# Mutating a minibinder against 6-carboxy-5,6,7,8-tetrahydropterin synthase

The target is 6-carboxy-5,6,7,8-tetrahydropterin synthase from Leptospirillum.

Target sequence: MFLISVTATFAASHILPGYPGLCSKLHGHNWTVEVAWSSQGLDPLGMALDFHEAETLLGPLIKELDHSHLNDHPFFRERLPTSEQVAFFLYTRLKEIMSSRTDSTVRLDQVAVTEMAPYKAIYRETSG

Starting binder sequence: SRVAERILREVLKHAEEKGITLNEEEARRYIENLVSLEIIPPEKILSTIKSIIDRSKPEDILENIRNYLEFVREIKAQQQ

Predicted structure:
């Protein structure tokens, strides 16, 4: 099994009301997103996923969050925009996009989000 | 500017509907700067400030608007 990942960044602000201390006030970050896919096989050239295709899948979602205030996004109306919830949002949207692809052995494996190093929040589905 | 004044009027109206009185001159200053940076579209500036009003303690609203301005300034600085 092979894992292929792509990293992207976006700039966004957020507020976490009810969190103690400075996190209850508006802060902006350069967020890092790492998306991983798994593949059981390779094409004849030894590739699992074309990097241009990976960028095409992820790019619109990154652009949707870039230069935004995350609390204003509909998904975060009932969910605080923590790193965990951002990872969950991206995973959910990518899973929907991937579900329309029926001819590939490539599966979405996980989404990792870093709002501030060294902390990383990861969302993945359980196999069982 | 005319765009900034429209946003300010909408912001003050939204705050009043929530029972909040904002320092108008301070709010005007932050909104004028946000608009003049030309990084965030005016409609998004307005929606973000409304979200700040809705989700902040009243005493933190202006500080959060200022923090938003500083975030947008940082975006612009990174483009240069």
């Amino acid at each position: 099994m092979f894992l292929i990942s792509v990293t992207a960044t976006f700039a966004a602000s957020h507020i976490l009301p009810g969190y103690p201390g400075l996190c209850s006030k508006l802060h902006g970050h350069n967020w890092t997103v790492e998306v991983a896919w798994s593949s059981q096989g390779l094409d004849p050239l030894g590739m699992a996923l074309d990097f241009h295709e990976a960028e095409t899948l992820l790019g619109p979602l990154i652009k949707e969050l870039d230069h935004s205030h995350l609390n204003d996004h509909p998904f975060f109306r009932e969910r605080l925009p923590t790193s965990e919830q951002v990872a969950f949002f991206l995973y959910t949207r990518l899973k929907e996009i991937m579900s329309s692809r029926t001819d590939s052995t490539v599966r979405l494996d996980q989404v990792a989000v870093t709002e501030m190093a060294p902390y990383k929040a990861i969302y993945r589905e359980t196999s069982g | 500017s005319r765009v900034a004044e429209r946003i300010l009027r909408e912001v003050l109206k939204h705050a009043e509907e929530k029972g909040i009185t904002l320092n108008e001159e301070e709010a005007r200053r932050y909104i004028e700067n946000l608009v003049s940076l030309e990084i965030i579209p005016p409609e998004k500036i307005l929606s973000t400030i409304k979200s700040i009003i809705d989700r902040s303690k009243p005493e933190d609203i202006l500080e959060n608007i200022r923090n938003y301005l500083e975030f947008v300034r940082e975006i612009k600085a990174q483009q240069q």

All structures and binding effects described here are computed predictions, not experimental measurements.

## F71V+I75E

In this binder, F71V+I75E is predicted to reduce binding sharply. Both positions lie in helix 4, where F71 rests against target A11, A12, S13 and G28, and binder I75 meets target A11 and H67. The candidate cannot be placed reliably on the target. Shrinking the aromatic side chain and putting a charge at a packing site could each be responsible. The starting sequence remains the working design.

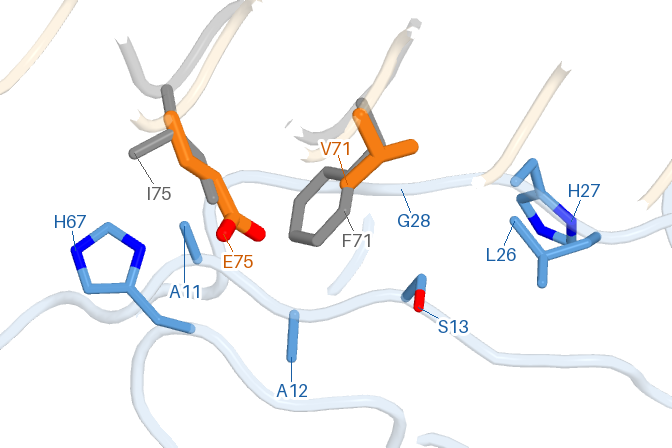
F71V+I75E, with old side chains in gray, new ones in orange, and target residues, including A11, S13, G28 and H67, in blue. The close-ups each come from a single predicted structure, whose polar contacts are dashed; the discussion ignores those that don't recur across predictions.

## I75L

Following I75L, the binder is expected to hold the target more tightly. Leucine keeps this helix 4 position against target H67 but gives up target A11, while binder S51 gains a contact with target D72. Leucine generally suits a helix better than the beta-branched isoleucine, which may contribute. I75L enters the working design.

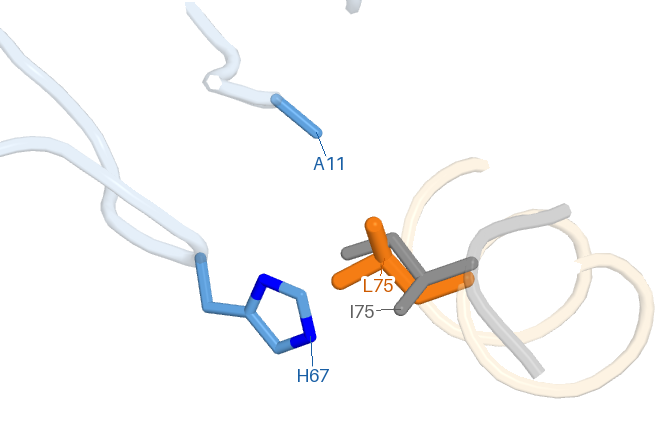
I75L beside target A11 and H67.

## S51W+F71I

For S51W+F71I, the computed verdict is a large loss. Before mutation, S51 in helix 3 touches target D72, and F71 in helix 4 covers target A11 to S13 and G28. Afterward, no dependable binding arrangement emerges. Tryptophan may be too bulky, or isoleucine may be a poor substitute for a flat ring, but the pair cannot separate these possibilities. Neither mutation is kept.

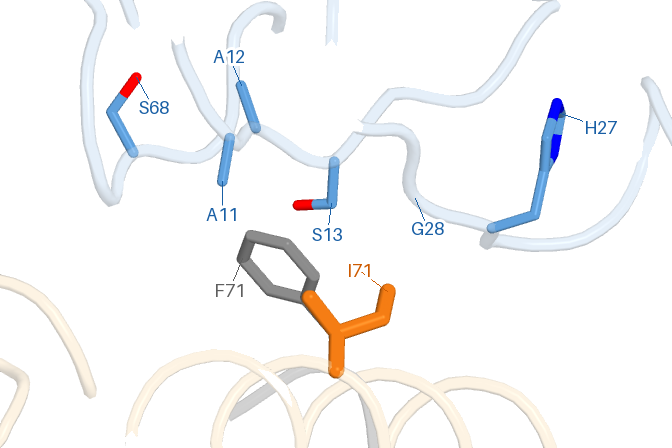
F71I among target residues including A11, A12, S13 and G28.

## L75P

In this binder, L75P greatly reduces predicted binding. Leucine had leaned on target H67, and with proline the complex is too uncertain for contacts to be read. Proline lacks the backbone NH needed for helical hydrogen bonding, so it probably distorts this end of helix 4. Leucine stays.

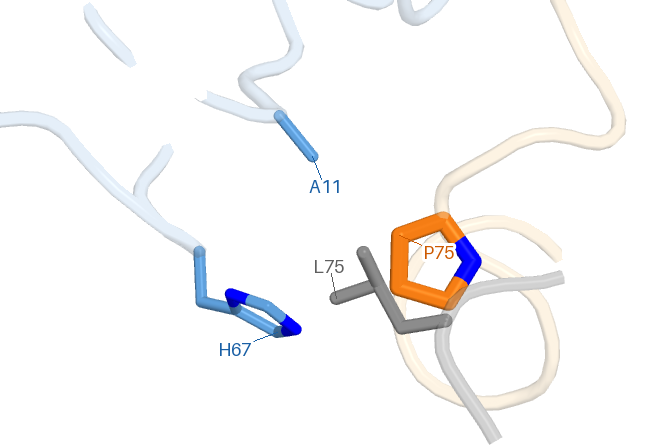
L75P with target A11 and H67.

## Q79S

Following Q79S, the binder is expected to bind about as tightly as the working design. Neither side chain makes a lasting target contact from the tip of helix 4. Elsewhere, binder R55 stops packing against target N71, apparently at little cost. The mutation is not carried forward.

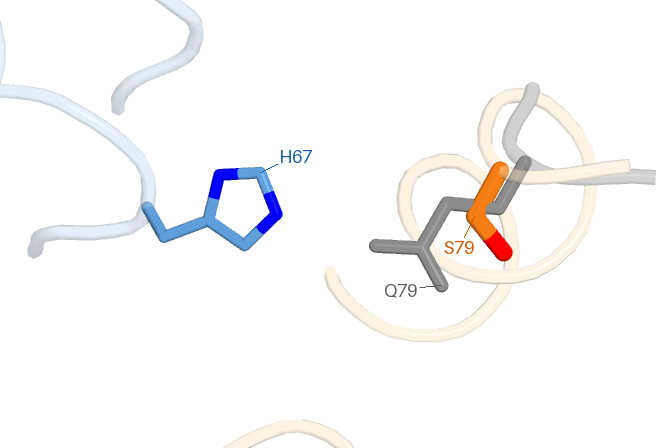
Q79S with target H67.

## T48S+N64W

The predicted verdict on T48S+N64W is a heavy loss. T48 in helix 3 lies against target H69, while N64 in helix 4 touches target L26 and hydrogen-bonds to its backbone. The candidate has no trustworthy placement. Serine removes a methyl group, and tryptophan replaces a compact amide with a large ring system, so lost packing, a lost hydrogen bond and crowding are all plausible causes. Both mutations are dropped.

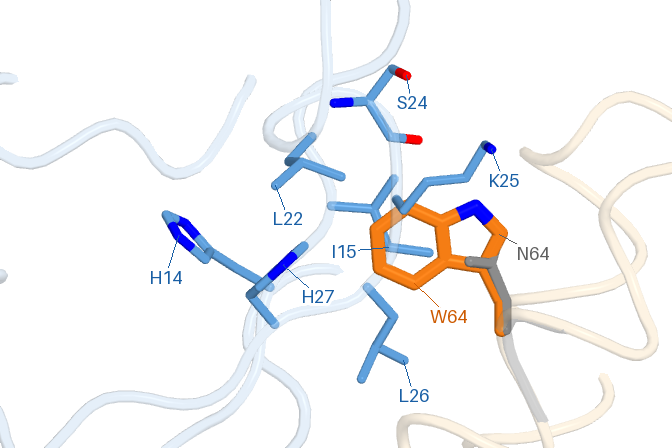
N64W laid onto the earlier design's pose, with target residues including I15, S24, K25 and L26.

## H14Y+R55Y

In this binder, H14Y+R55Y boosts predicted binding. Position 14 in helix 1 has no consistent target contact before or after. In helix 3, R55 had hydrogen-bonded to the backbone of target N71, F76 and R77 and rested on N71 and R77. Tyrosine instead settles against target I15, P17, N71 and L80.

An aromatic ring suits this largely nonpolar patch, and covering it may be worth more than the lost hydrogen bonds. However, neither mutation is tested alone, so the gain belongs to the pair. Both join the working design.

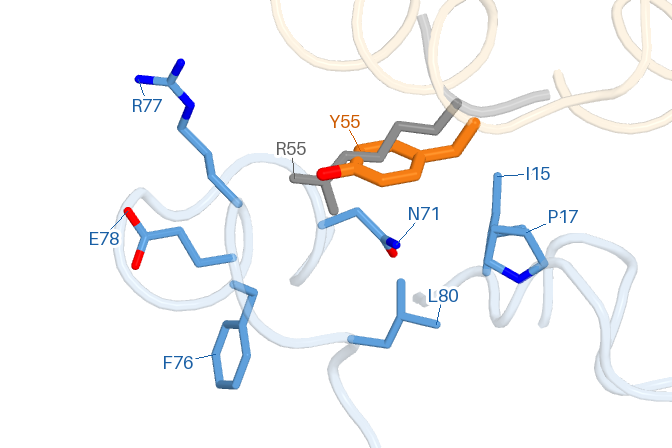
R55Y with target residues including I15, P17, N71, F76, R77 and L80.

## V3A

Following V3A, modelled binding stays about level with the working design. This helix 1 position does not engage the target with either residue, and alanine's greater preference for helices brings no evident benefit. Valine is retained.

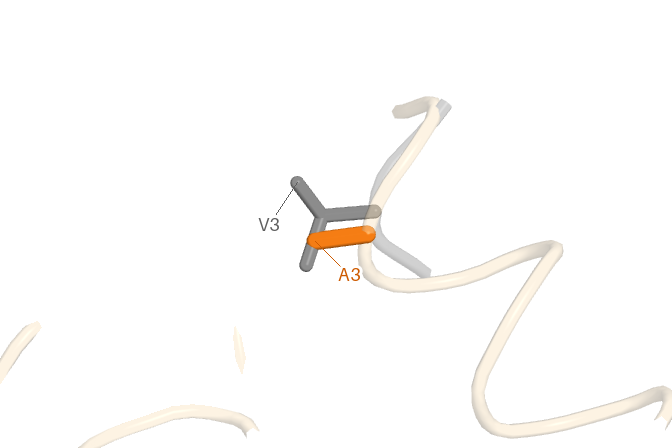
V3A, with no target residue close enough to be drawn.

## S36A

For S36A, the computed verdict is neutral. The mutation removes a hydroxyl from helix 2, but serine has no regular partner on the target and alanine finds none. The working design is unchanged.

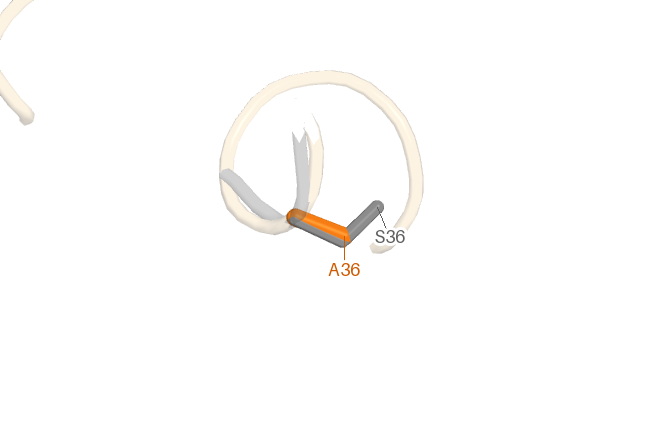
S36A, with no target residue within drawing range.

## S51F

In this binder, S51F is predicted to weaken binding severely. The helix 3 serine sits against target D72, whereas phenylalanine contacts target N71. Binder Y55 loses its own contact with that asparagine, and binder S47 loses its hydrogen bond to target D72, although binder T48 gains one. The ring seems to disturb its neighbors more than its own packing can repay. Serine stays.

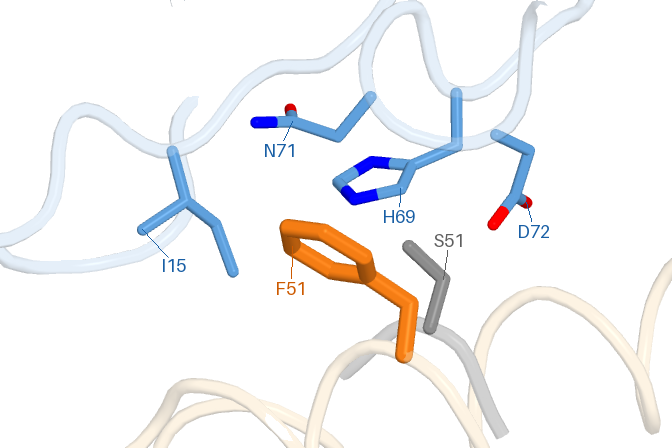
S51F with target I15, H69, N71 and D72.

## I52L

Following I52L, the binder is expected to bind far less tightly. Both side chains reach from helix 3 to target L26, so the contacts do not explain the loss. The two isomers branch at different carbons, and exact shape may matter here. The same swap that helps at binder position 75 is rejected at 52.

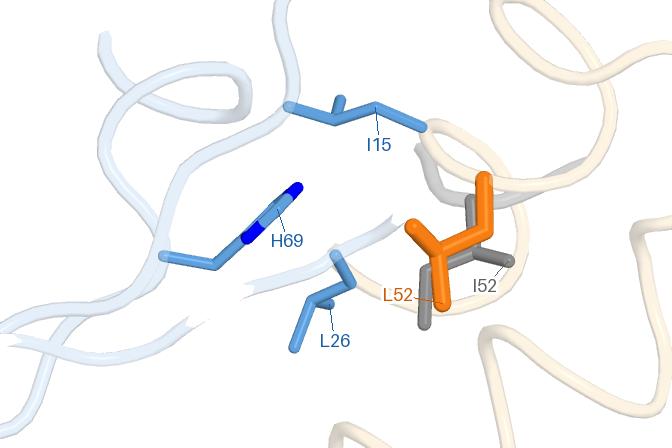
I52L with target I15, L26 and H69.

## S51Q

The predicted verdict on S51Q is a loss. Glutamine preserves the contact from helix 3 to target D72 and extends to target N71, yet the added contact brings no advantage. Taken with the larger loss for phenylalanine, this suggests that the site prefers a small side chain. The working design keeps S51.

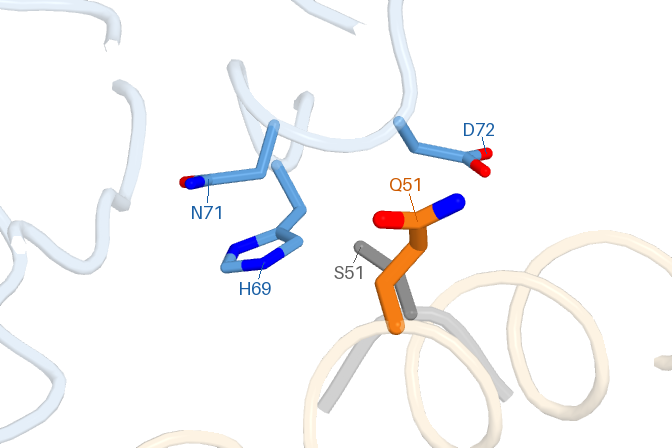
S51Q beside target H69, N71 and D72.

## S47M

In this binder, S47M strengthens modelled binding. Serine in helix 3 had hydrogen-bonded to target D72, and methionine lies against that residue instead. Meanwhile, binder T48 and S51 both gain hydrogen bonds to the same aspartate. The benefit may come from this reorganization, in which a flexible nonpolar chain supplies packing while nearby hydroxyls take over the polar role. S47M is carried forward.

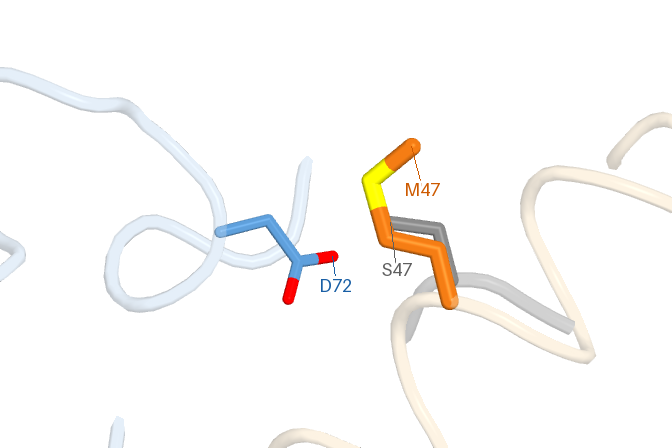
S47M beside target D72.

## Q78A

Following Q78A, predicted affinity is about that of the working design. Glutamine near the end of helix 4 only grazes target N30, and alanine makes no persistent contact. Such a marginal touch appears to contribute little. The mutation is not adopted.

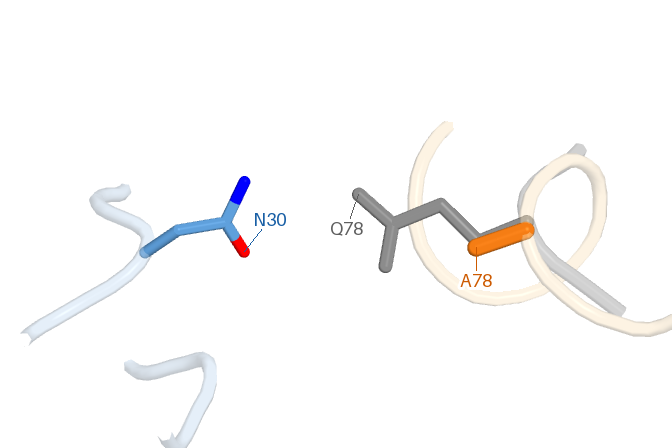
Q78A with target N30.

## L34I

For L34I, the computed verdict is no appreciable change. Neither isomer holds a target contact from this helix 2 position, which may be why altered branching is tolerated here, unlike at binder position 52. Leucine remains.

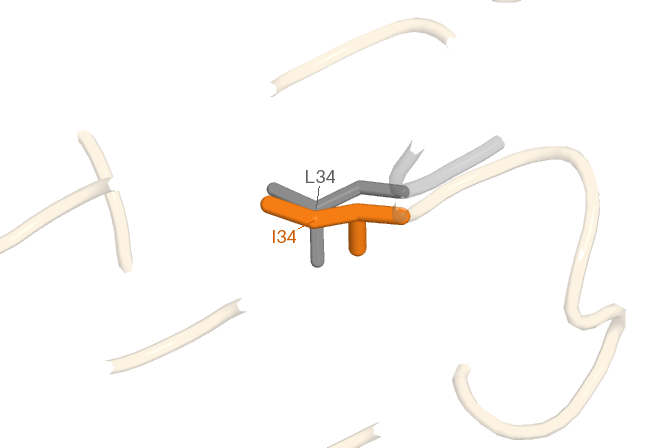
L34I, with no target residue near enough to show.

## I39V+K76Y

In this binder, I39V+K76Y leaves predicted binding essentially unaltered. Binder loop residue 39 brushes target H67 as either isoleucine or valine, and position 76 in helix 4 has no stable target contact as lysine or tyrosine. Binder N64 loses its packing against target K25 without an evident penalty. Neither mutation is kept.

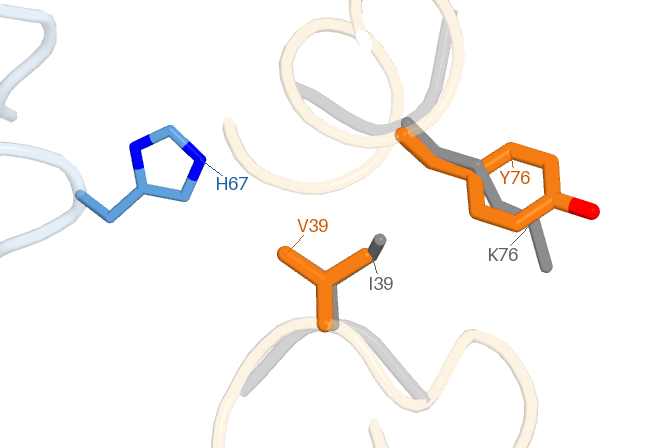
I39V+K76Y with target H67.

## N64Q

Following N64Q, the binder is expected to bind much more weakly. Locally, the change looks attractive: glutamine in helix 4 still touches target K25 and L26, keeps the hydrogen bond to the L26 backbone, and adds one to the backbone of target S24.

The costs appear elsewhere. Binder N67 loses its hydrogen bond to the target L26 backbone, binder S51 loses its bond to target D72, and binder Y55 leaves target L80. The extra methylene may shift the binder enough to loosen both contacting helices. Asparagine stays.

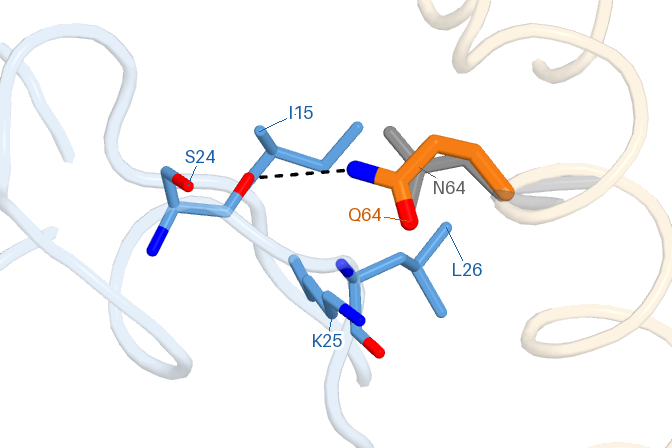
N64Q with target I15, S24, K25 and L26.

## The final design

The best design overall carries H14Y+S47M+R55Y+I75L. It is predicted to bind far better than the starting binder, and its interface is modelled with confidence.

Final binder sequence: SRVAERILREVLKYAEEKGITLNEEEARRYIENLVSLEIIPPEKILMTIKSIIDYSKPEDILENIRNYLEFVRELKAQQQ

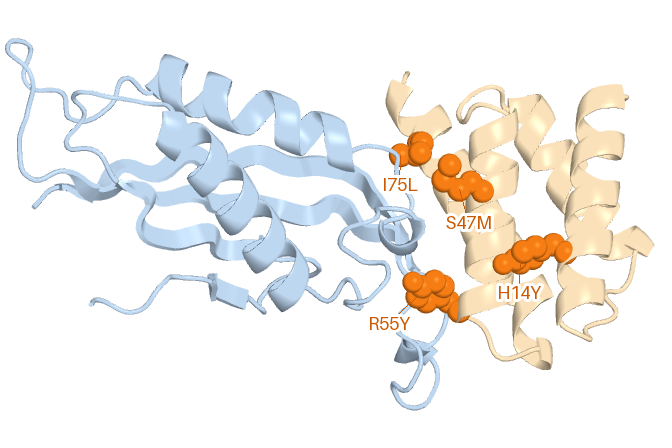
The whole final complex, with the target in pale blue, the binder in pale orange, and side chains that differ from the start as orange spheres.

## What this target wants from a binder

The predictions favor an interface carried by binder helices 3 and 4. On helix 3, they favor methionine at 47 against target D72, with small hydroxyl side chains at 48 and 51 hydrogen-bonding to that aspartate. Position 52 prefers isoleucine over leucine against target I15 and L26. Tyrosine at 55 covers target I15, P17, N71 and L80, although its benefit is seen only together with H14Y.

On helix 4, the favored design uses short amides, N64 and N67, to bond to the backbone of target L26, while binder Y68 packs against the same leucine. The binder's acidic D60 and E63 form salt bridges with target K25. Of these binder positions, only 64 is tested by mutation. Farther along, the ring of binder F71 covers target A11 to S13 and G28, and leucine is the best residue tried at binder position 75, against target H67.

The predictions argue against larger side chains at binder position 51, leucine at 52, a longer amide at 64 and proline at 75. Replacing F71 with a smaller aliphatic residue, placing glutamate at 75, or introducing T48S or N64W also looks risky, though that evidence comes only from paired mutations. Candidates that alter only positions with little or no target contact leave predicted binding about where it is.